Engineer: The target is an MPN domain-containing protein from Chloroflexota, possibly just one domain of it. Its sequence is MQALEQEHLRVMLLDRRNRVMEIVDLYRGSVSSSQIRVGEIFREAVRKNASAIIVAHNHPSGDPTPSPDDVAVTRAILQAGKLLDVDVLDHLVIGQGCWVSLKERGLGFS

The starting design is a 73-residue minibinder: MSKEDKEFVEEFEKVIEKFVRVIKKAKKKGDKESEELLRSVMDEVVASFLGEANEKEKKEMLKILEKLVKEIE

Computed backbone of the complex, before any changes:
């Protein structure tokens, strides 16, 4: 079995020049805990004084098609980022050899 | 408290102060939707810090919460 059964959430913390300061791996892979925790994303962003972030997670299926839940949580991340003065540049869904940008698709991003 | 314990509590305080400041702004604007979102995210941040904290750090963190959350009642 491939490691795709383990869902990983990663947050890229960026400085004012949009250079990667750090990549934080936020595990969410239990069967009962499928929701992205917006607070854990912004705990690290605020703690490290990041000016911008990129959020990425994989689908264990290998299919990068964003779910309705992915879109809803993206909106919450964007709202929180706006209020916290952290620029949310994108949310990427990673599949098997492929990926989808929610910003590029206009999903959750205005 | 050790130097590491003090640094952990200081980082917690800085993060919560940021949340309190932006919650105050949302309250001043009457933006209840933003206020509710920020409070929910702040609760998650607090839970994350408490899960990593030792007992000494927890005591100090709870004092900080009591003081700062009072500002946004």
């Amino acid at each position: 079995m491939q490691a795709l059964e383990q869902e990983h959430l990663r947050v890229m913390l960026l400085d004012r020049r949009n250079r990667v300061m750090e990549i934080v791996d936020l595990y969410r892979g239990s069967v009962s805990s499928s929701q992205i925790r917006v607070g854990e994303i912004f705990r690290e962003a605020v703690r490290k004084n990041a000016s911008a972030i990129i959020v990425a997670h994989n689908h264990p299926s290998g299919d990068p098609t964003p779910s309705p839940d992915d879109v809803a949580v993206t909106r919450a991340i964007l709202q929180a980022g706006k209020l916290l003065d952290v620029d949310v540049l994108d949310h990427l869904v990673i599949g098997q050899g492929c990926w989808v940008s929610l910003k590029e698709r206009g999903l959750g991003f205005s | 408290m050790s130097k590491e314990d003090k640094e952990f509590v200081e980082e917690f305080e800085k993060v919560i102060e940021k949340f309190v400041r932006v919650i105050k702004k949302a309250k001043k604007k009457g933006d209840k939707e933003s206020e509710e979102l920020l409070r929910s995210v702040m609760d998650e941040v607090v839970a994350s810090f408490l899960g990593e904290a030792n007992e000494k750090e927890k005591k100090e963190m709870l004092k900080i919460l009591e003081k700062l959350v009072k500002e946004i009642e």

What is the site like?

Analyst: It is mostly helical, with hydrophobic residues such as the target's Val46, Leu83 and Leu84 alongside the charged Arg43 and Arg47. Every structure and every gain, loss or tie here is computed rather than measured.

Engineer: The first step mutates the binder's Ala47 to Gly in helix 2 and Met61 to Gln in helix 3. What happens?

Analyst: It ranks higher and becomes the template, the best design so far, on which the next step builds. The start has no reliable pose, and neither new residue touches the target consistently, so contacts don't explain the gain.

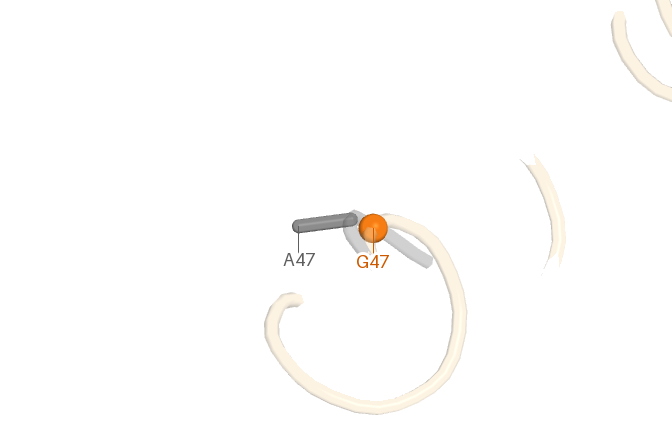
Ala47 to Gly, with no target residue close enough to draw; close-ups show old side chains gray, new ones orange and target residues blue. These views use one predicted model apiece and draw its polar contacts as dashes; the text goes by what most predictions agree on, which may be fewer bonds.

Engineer: What about Leu37 to Phe, in helix 2?

Analyst: The modelled interface improves, and Phe37 is carried forward. Leucine rests on the target's Gln79 and Leu83, while phenylalanine also reaches Ala76 and Ala80. Those small alanines probably leave room for a flat ring to lie against the helix.

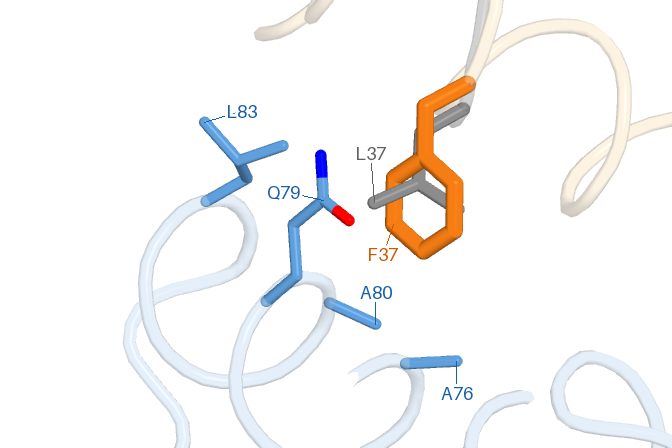
Leu37 to Phe, with target Ala76, Gln79, Ala80 and Leu83.

Engineer: And its neighbour, Leu38 to Trp?

Analyst: That ranks lower. Tryptophan extends leucine's contact with target Leu83 to Gln79 and Ala80, but the pose shifts. The binder's Lys18 and Phe19 gain Leu83, and Lys18 forms a salt bridge with target Asp85. Meanwhile, target Arg47 loses its salt bridge with binder Glu11 and its packing with Val15, and Lys18 leaves target Val46. The losses apparently outweigh the gains.

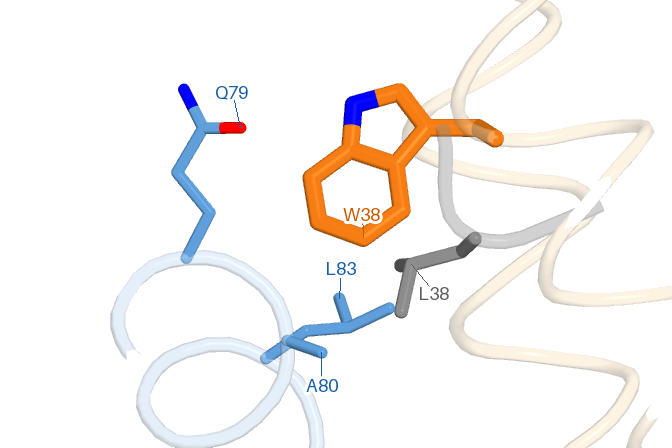
Leu38 to Trp, with target Gln79, Ala80 and Leu83.

Engineer: In helix 1, how does Val15 to Phe fare?

Analyst: It ranks far lower. Valine sits against the target's Val46 and Arg47, and with phenylalanine no dependable pose emerges. The ring is probably too large for that spot.

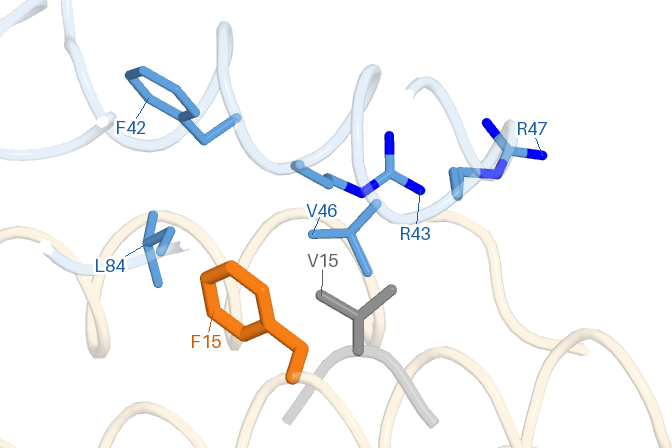
Val15 to Phe, with target Phe42, Arg43, Val46, Arg47 and Leu84.

Engineer: Suppose helix 2 takes Phe49 to Tyr and Glu52 to Leu.

Analyst: The modelled interface deteriorates. Tyrosine still lies against target Arg43, but leucine only grazes that arginine, where glutamate makes a salt bridge. Hydrogen bonds also disappear from binder Lys18 to the target's Leu84 backbone, and from the binder's Ser48 backbone to Arg43. The missing charge is a plausible cause, though the mutations aren't separated.

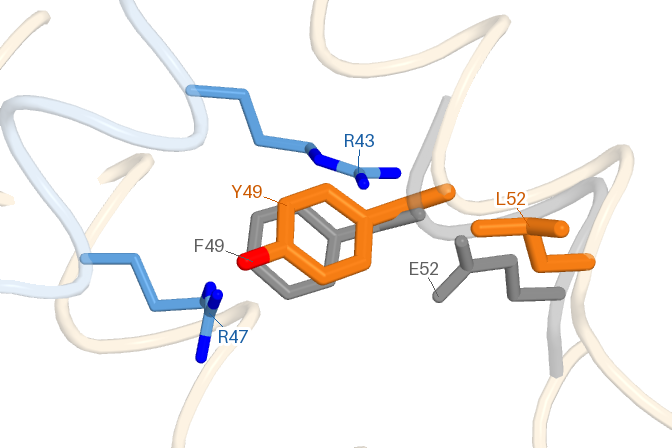
Phe49 to Tyr and Glu52 to Leu, with target Arg43 and Arg47.

Engineer: What does Phe37 to Met do?

Analyst: The design drops far down the ranking and has no reliable pose. Methionine is hydrophobic but flexible, and may cover the target's Ala76, Gln79, Ala80 and Leu83 less firmly than a ring.

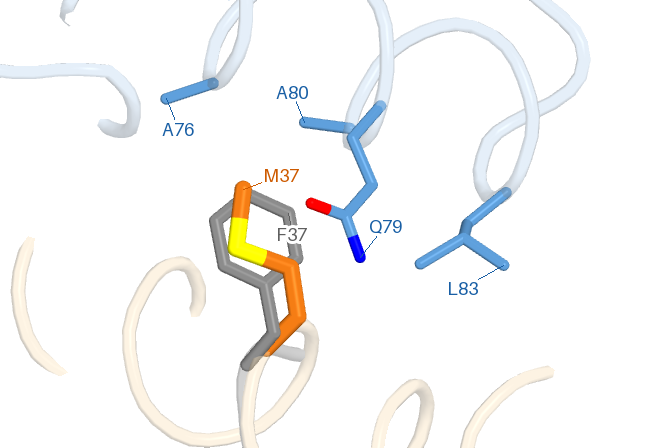
Phe37 to Met, with target Ala76, Gln79, Ala80 and Leu83.

Engineer: And Phe49 to Leu?

Analyst: The modelled interface deteriorates sharply, leaving the binder's placement uncertain. Phenylalanine lies against target Arg43, and an aromatic face can interact with arginine's flat, charged group in a way leucine cannot.

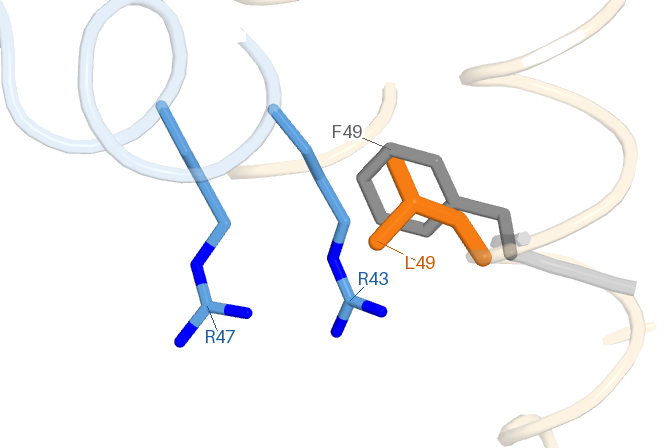
Phe49 to Leu, with target Arg43 and Arg47.

Engineer: How about Val22 to Phe in helix 1, with Val45 to Glu in helix 2?

Analyst: The pair ranks much lower, without a settled pose. In the template, Val22 only brushes the target's Leu83 and Leu84, while Val45 sits against Gly39 and Arg43. Either added bulk or a charge buried near the target's backbone could be responsible.

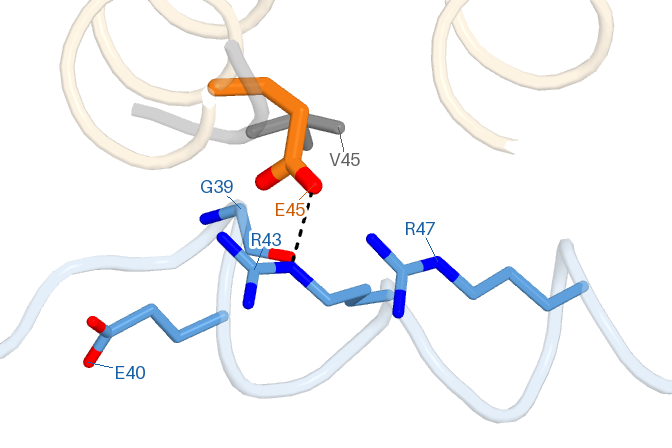
Val45 to Glu, with target Gly39, Glu40, Arg43 and Arg47.

Engineer: What comes of Val15 to Trp with Phe19 to Leu, both in helix 1?

Analyst: A large deterioration, with no trustworthy pose. Val15 normally meets the target's Val46 and Arg47, and Phe19 meets Leu84. Crowding at position 15 would fit the phenylalanine result there, but shrinking Phe19 may also matter.

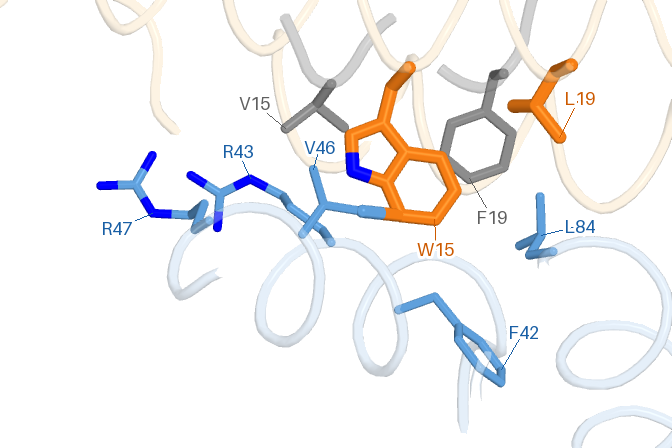
Val15 to Trp and Phe19 to Leu, with target Phe42, Arg43, Val46, Arg47 and Leu84.

Engineer: And Phe37 to Met combined with Phe49 to Trp?

Analyst: This ranks far lower, and the pose is unresolved. It replaces the rings that cover target Ala80's surroundings and Arg43. Met37 alone already has that effect, so we learn little about Trp49.

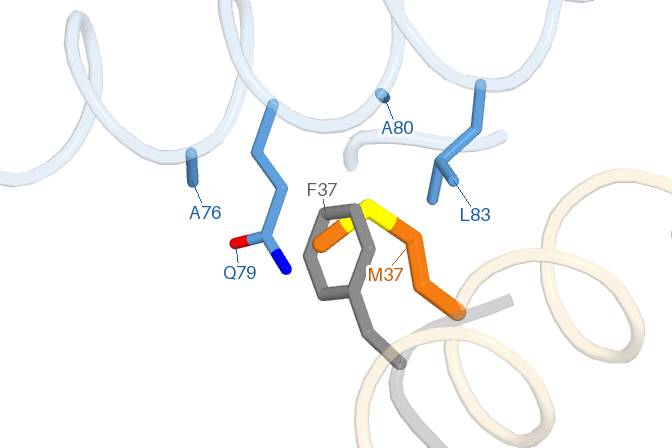
Phe37 to Met, with target Ala76, Gln79, Ala80 and Leu83.

Engineer: The next step has Phe8 to Asp in helix 1 and Glu44 to Arg in helix 2.

Analyst: The modelled interface deteriorates greatly. Position 8 is marginal either way, grazing target Arg43 before and Arg47 after. Glu44 rests on target Gly39 and hydrogen-bonds to the backbone of Val38 and Gly39, whereas arginine lies against Gln35 and Ile36. A carboxylate can accept bonds from backbone NH groups and arginine's side chain cannot, which may explain the drop, though Asp8 could also disturb the binder's fold.

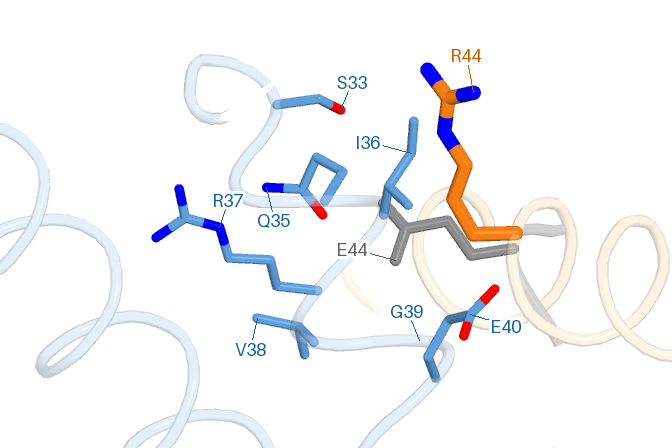
Glu44 to Arg, with target Ser33 and Gln35 through Glu40.

Engineer: What about Glu52 to Tyr by itself?

Analyst: It ranks far lower. The salt bridge to target Arg43 gives way to a glancing contact, and the binder's Ser48 backbone loses its hydrogen bond to that arginine. This points to a need for negative charge here.

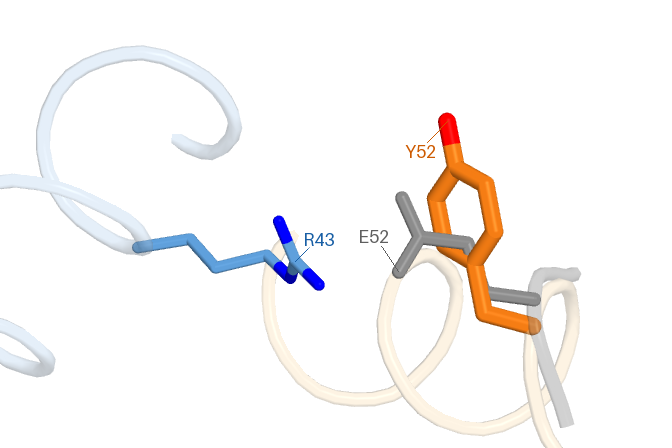
Glu52 to Tyr, with target Arg43.

Engineer: And Glu71 to Gln, in helix 3?

Analyst: The ranking is essentially unchanged, so the template stays. Neither residue makes lasting contact with the target, and this charge seems to matter little.

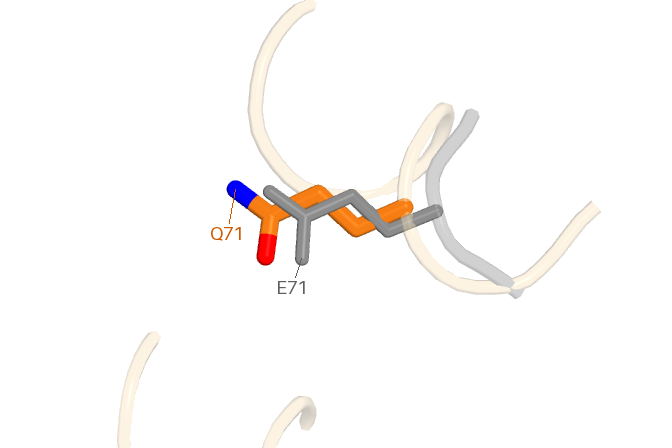
Glu71 to Gln, with no target residue close enough to draw.

Engineer: How does Glu44 to Gln do alongside Glu52 to Ala?

Analyst: It ranks much lower, with no credible pose. This removes both the carboxylate bonded to the target's Val38 and Gly39 backbone and the one paired with Arg43. Their separate costs can't be read from this step.

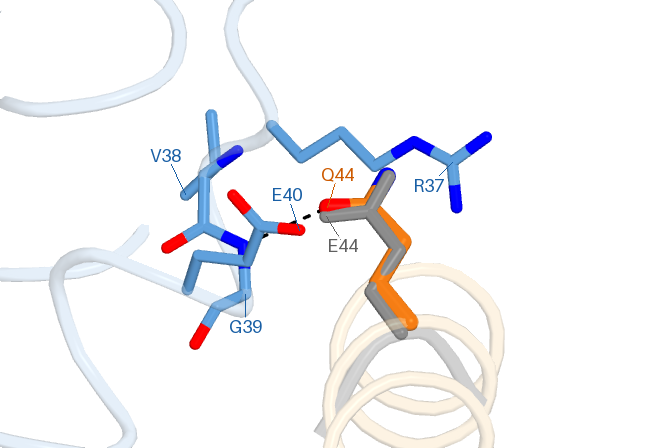
Glu44 to Gln, with target Arg37, Val38, Gly39 and Glu40.

Engineer: Then Glu52 to Ile?

Analyst: The modelled interface deteriorates severely, and the pose becomes unreliable. Isoleucine cannot form glutamate's salt bridge with target Arg43, and its branching may also suit the helix poorly.

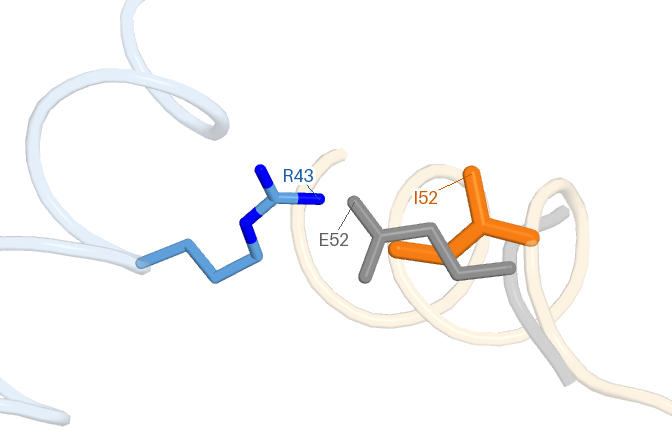
Glu52 to Ile, with target Arg43.

Engineer: What happens with Phe37 to Trp?

Analyst: It ranks far lower, and the binder finds no clear placement. The double ring may be too big for the patch phenylalanine covers, from target Ala76 to Leu83. Being aromatic is apparently not enough.

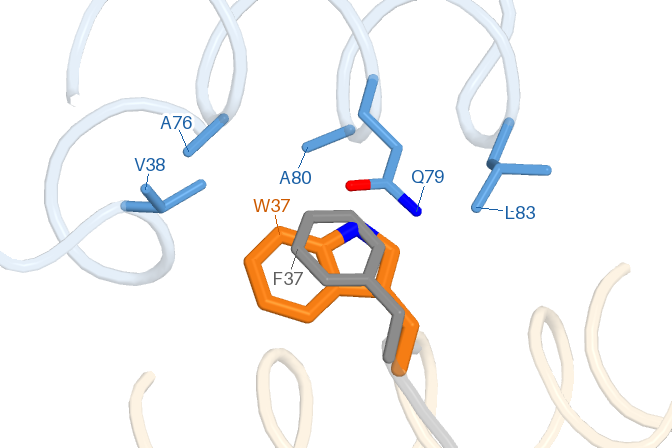
Phe37 to Trp, with target Val38, Ala76, Gln79, Ala80 and Leu83.

Engineer: And Lys18 to Tyr in helix 1, together with Glu52 to Asp?

Analyst: The modelled interface improves, and both mutations enter the template. Like lysine, tyrosine lies against the target's Val46 and Leu84 and hydrogen-bonds to the Leu84 backbone. Aspartate keeps the salt bridge with Arg43. A ring may cover those hydrophobic residues better, but the partners are unchanged and neither mutation can be credited alone.

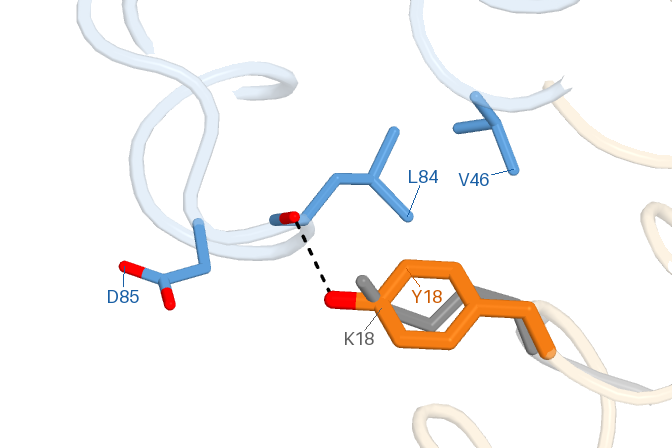
Lys18 to Tyr, with target Val46, Leu84 and Asp85.

Engineer: What does Val45 to Ala give?

Analyst: A design that ranks higher and becomes the template. Alanine touches the target's Gly39 and Arg43 just as valine does, so the contacts offer no explanation. It may let the helices sit closer, and it generally favors helix formation.

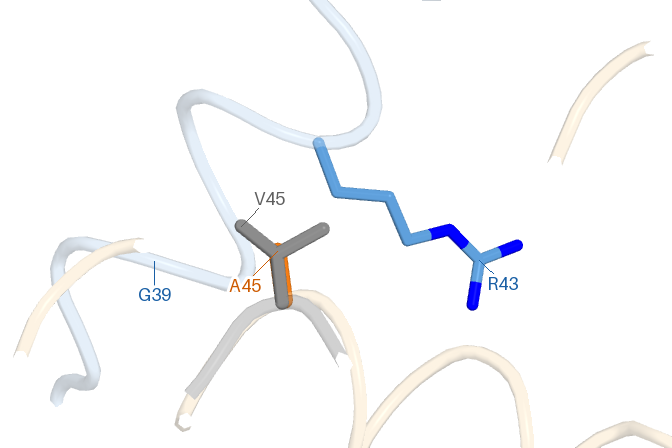
Val45 to Ala, with target Gly39 and Arg43.

Engineer: Which design is best overall?

Analyst: That one, carrying Tyr18, Phe37, Ala45, Gly47, Asp52 and Gln61. It ranks far higher than the start, with a confidently predicted interface: MSKEDKEFVEEFEKVIEYFVRVIKKAKKKGDKESEEFLRSVMDEAVGSFLGDANEKEKKEQLKILEKLVKEIE

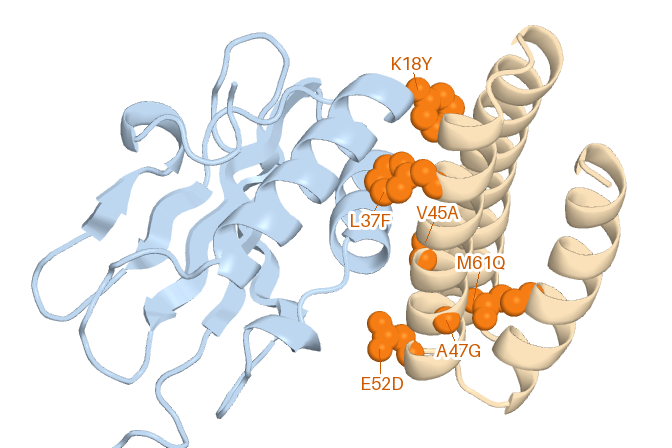
The final complex, with the target pale blue, the binder pale orange and side chains that differ from the start as orange spheres.

Engineer: So what does this target want from a binder?

Analyst: The predictions favor two helices with closely fitted hydrophobic side chains. Binder Phe37 covers the target's Ala76, Gln79, Ala80 and Leu83, while Tyr18, Phe19, Val22 and Leu38 gather around target Leu84. Compact residues suit binder position 15, against target Val46 and Arg47, and position 45, against Gly39 and Arg43.

They also favor acids at the polar contacts: binder Asp52 or Glu52 for target Arg43, Glu11 for Arg47, and probably Glu44 for the Val38 and Gly39 backbone, although positions 11 and 44 are never changed alone. Binder Phe49 and Ser48 add a ring and hydrogen bonds at Arg43.

In the binder, they argue against large rings at 15, tryptophan at 38, methionine or tryptophan at 37, leucine at 49 and an uncharged residue at 52.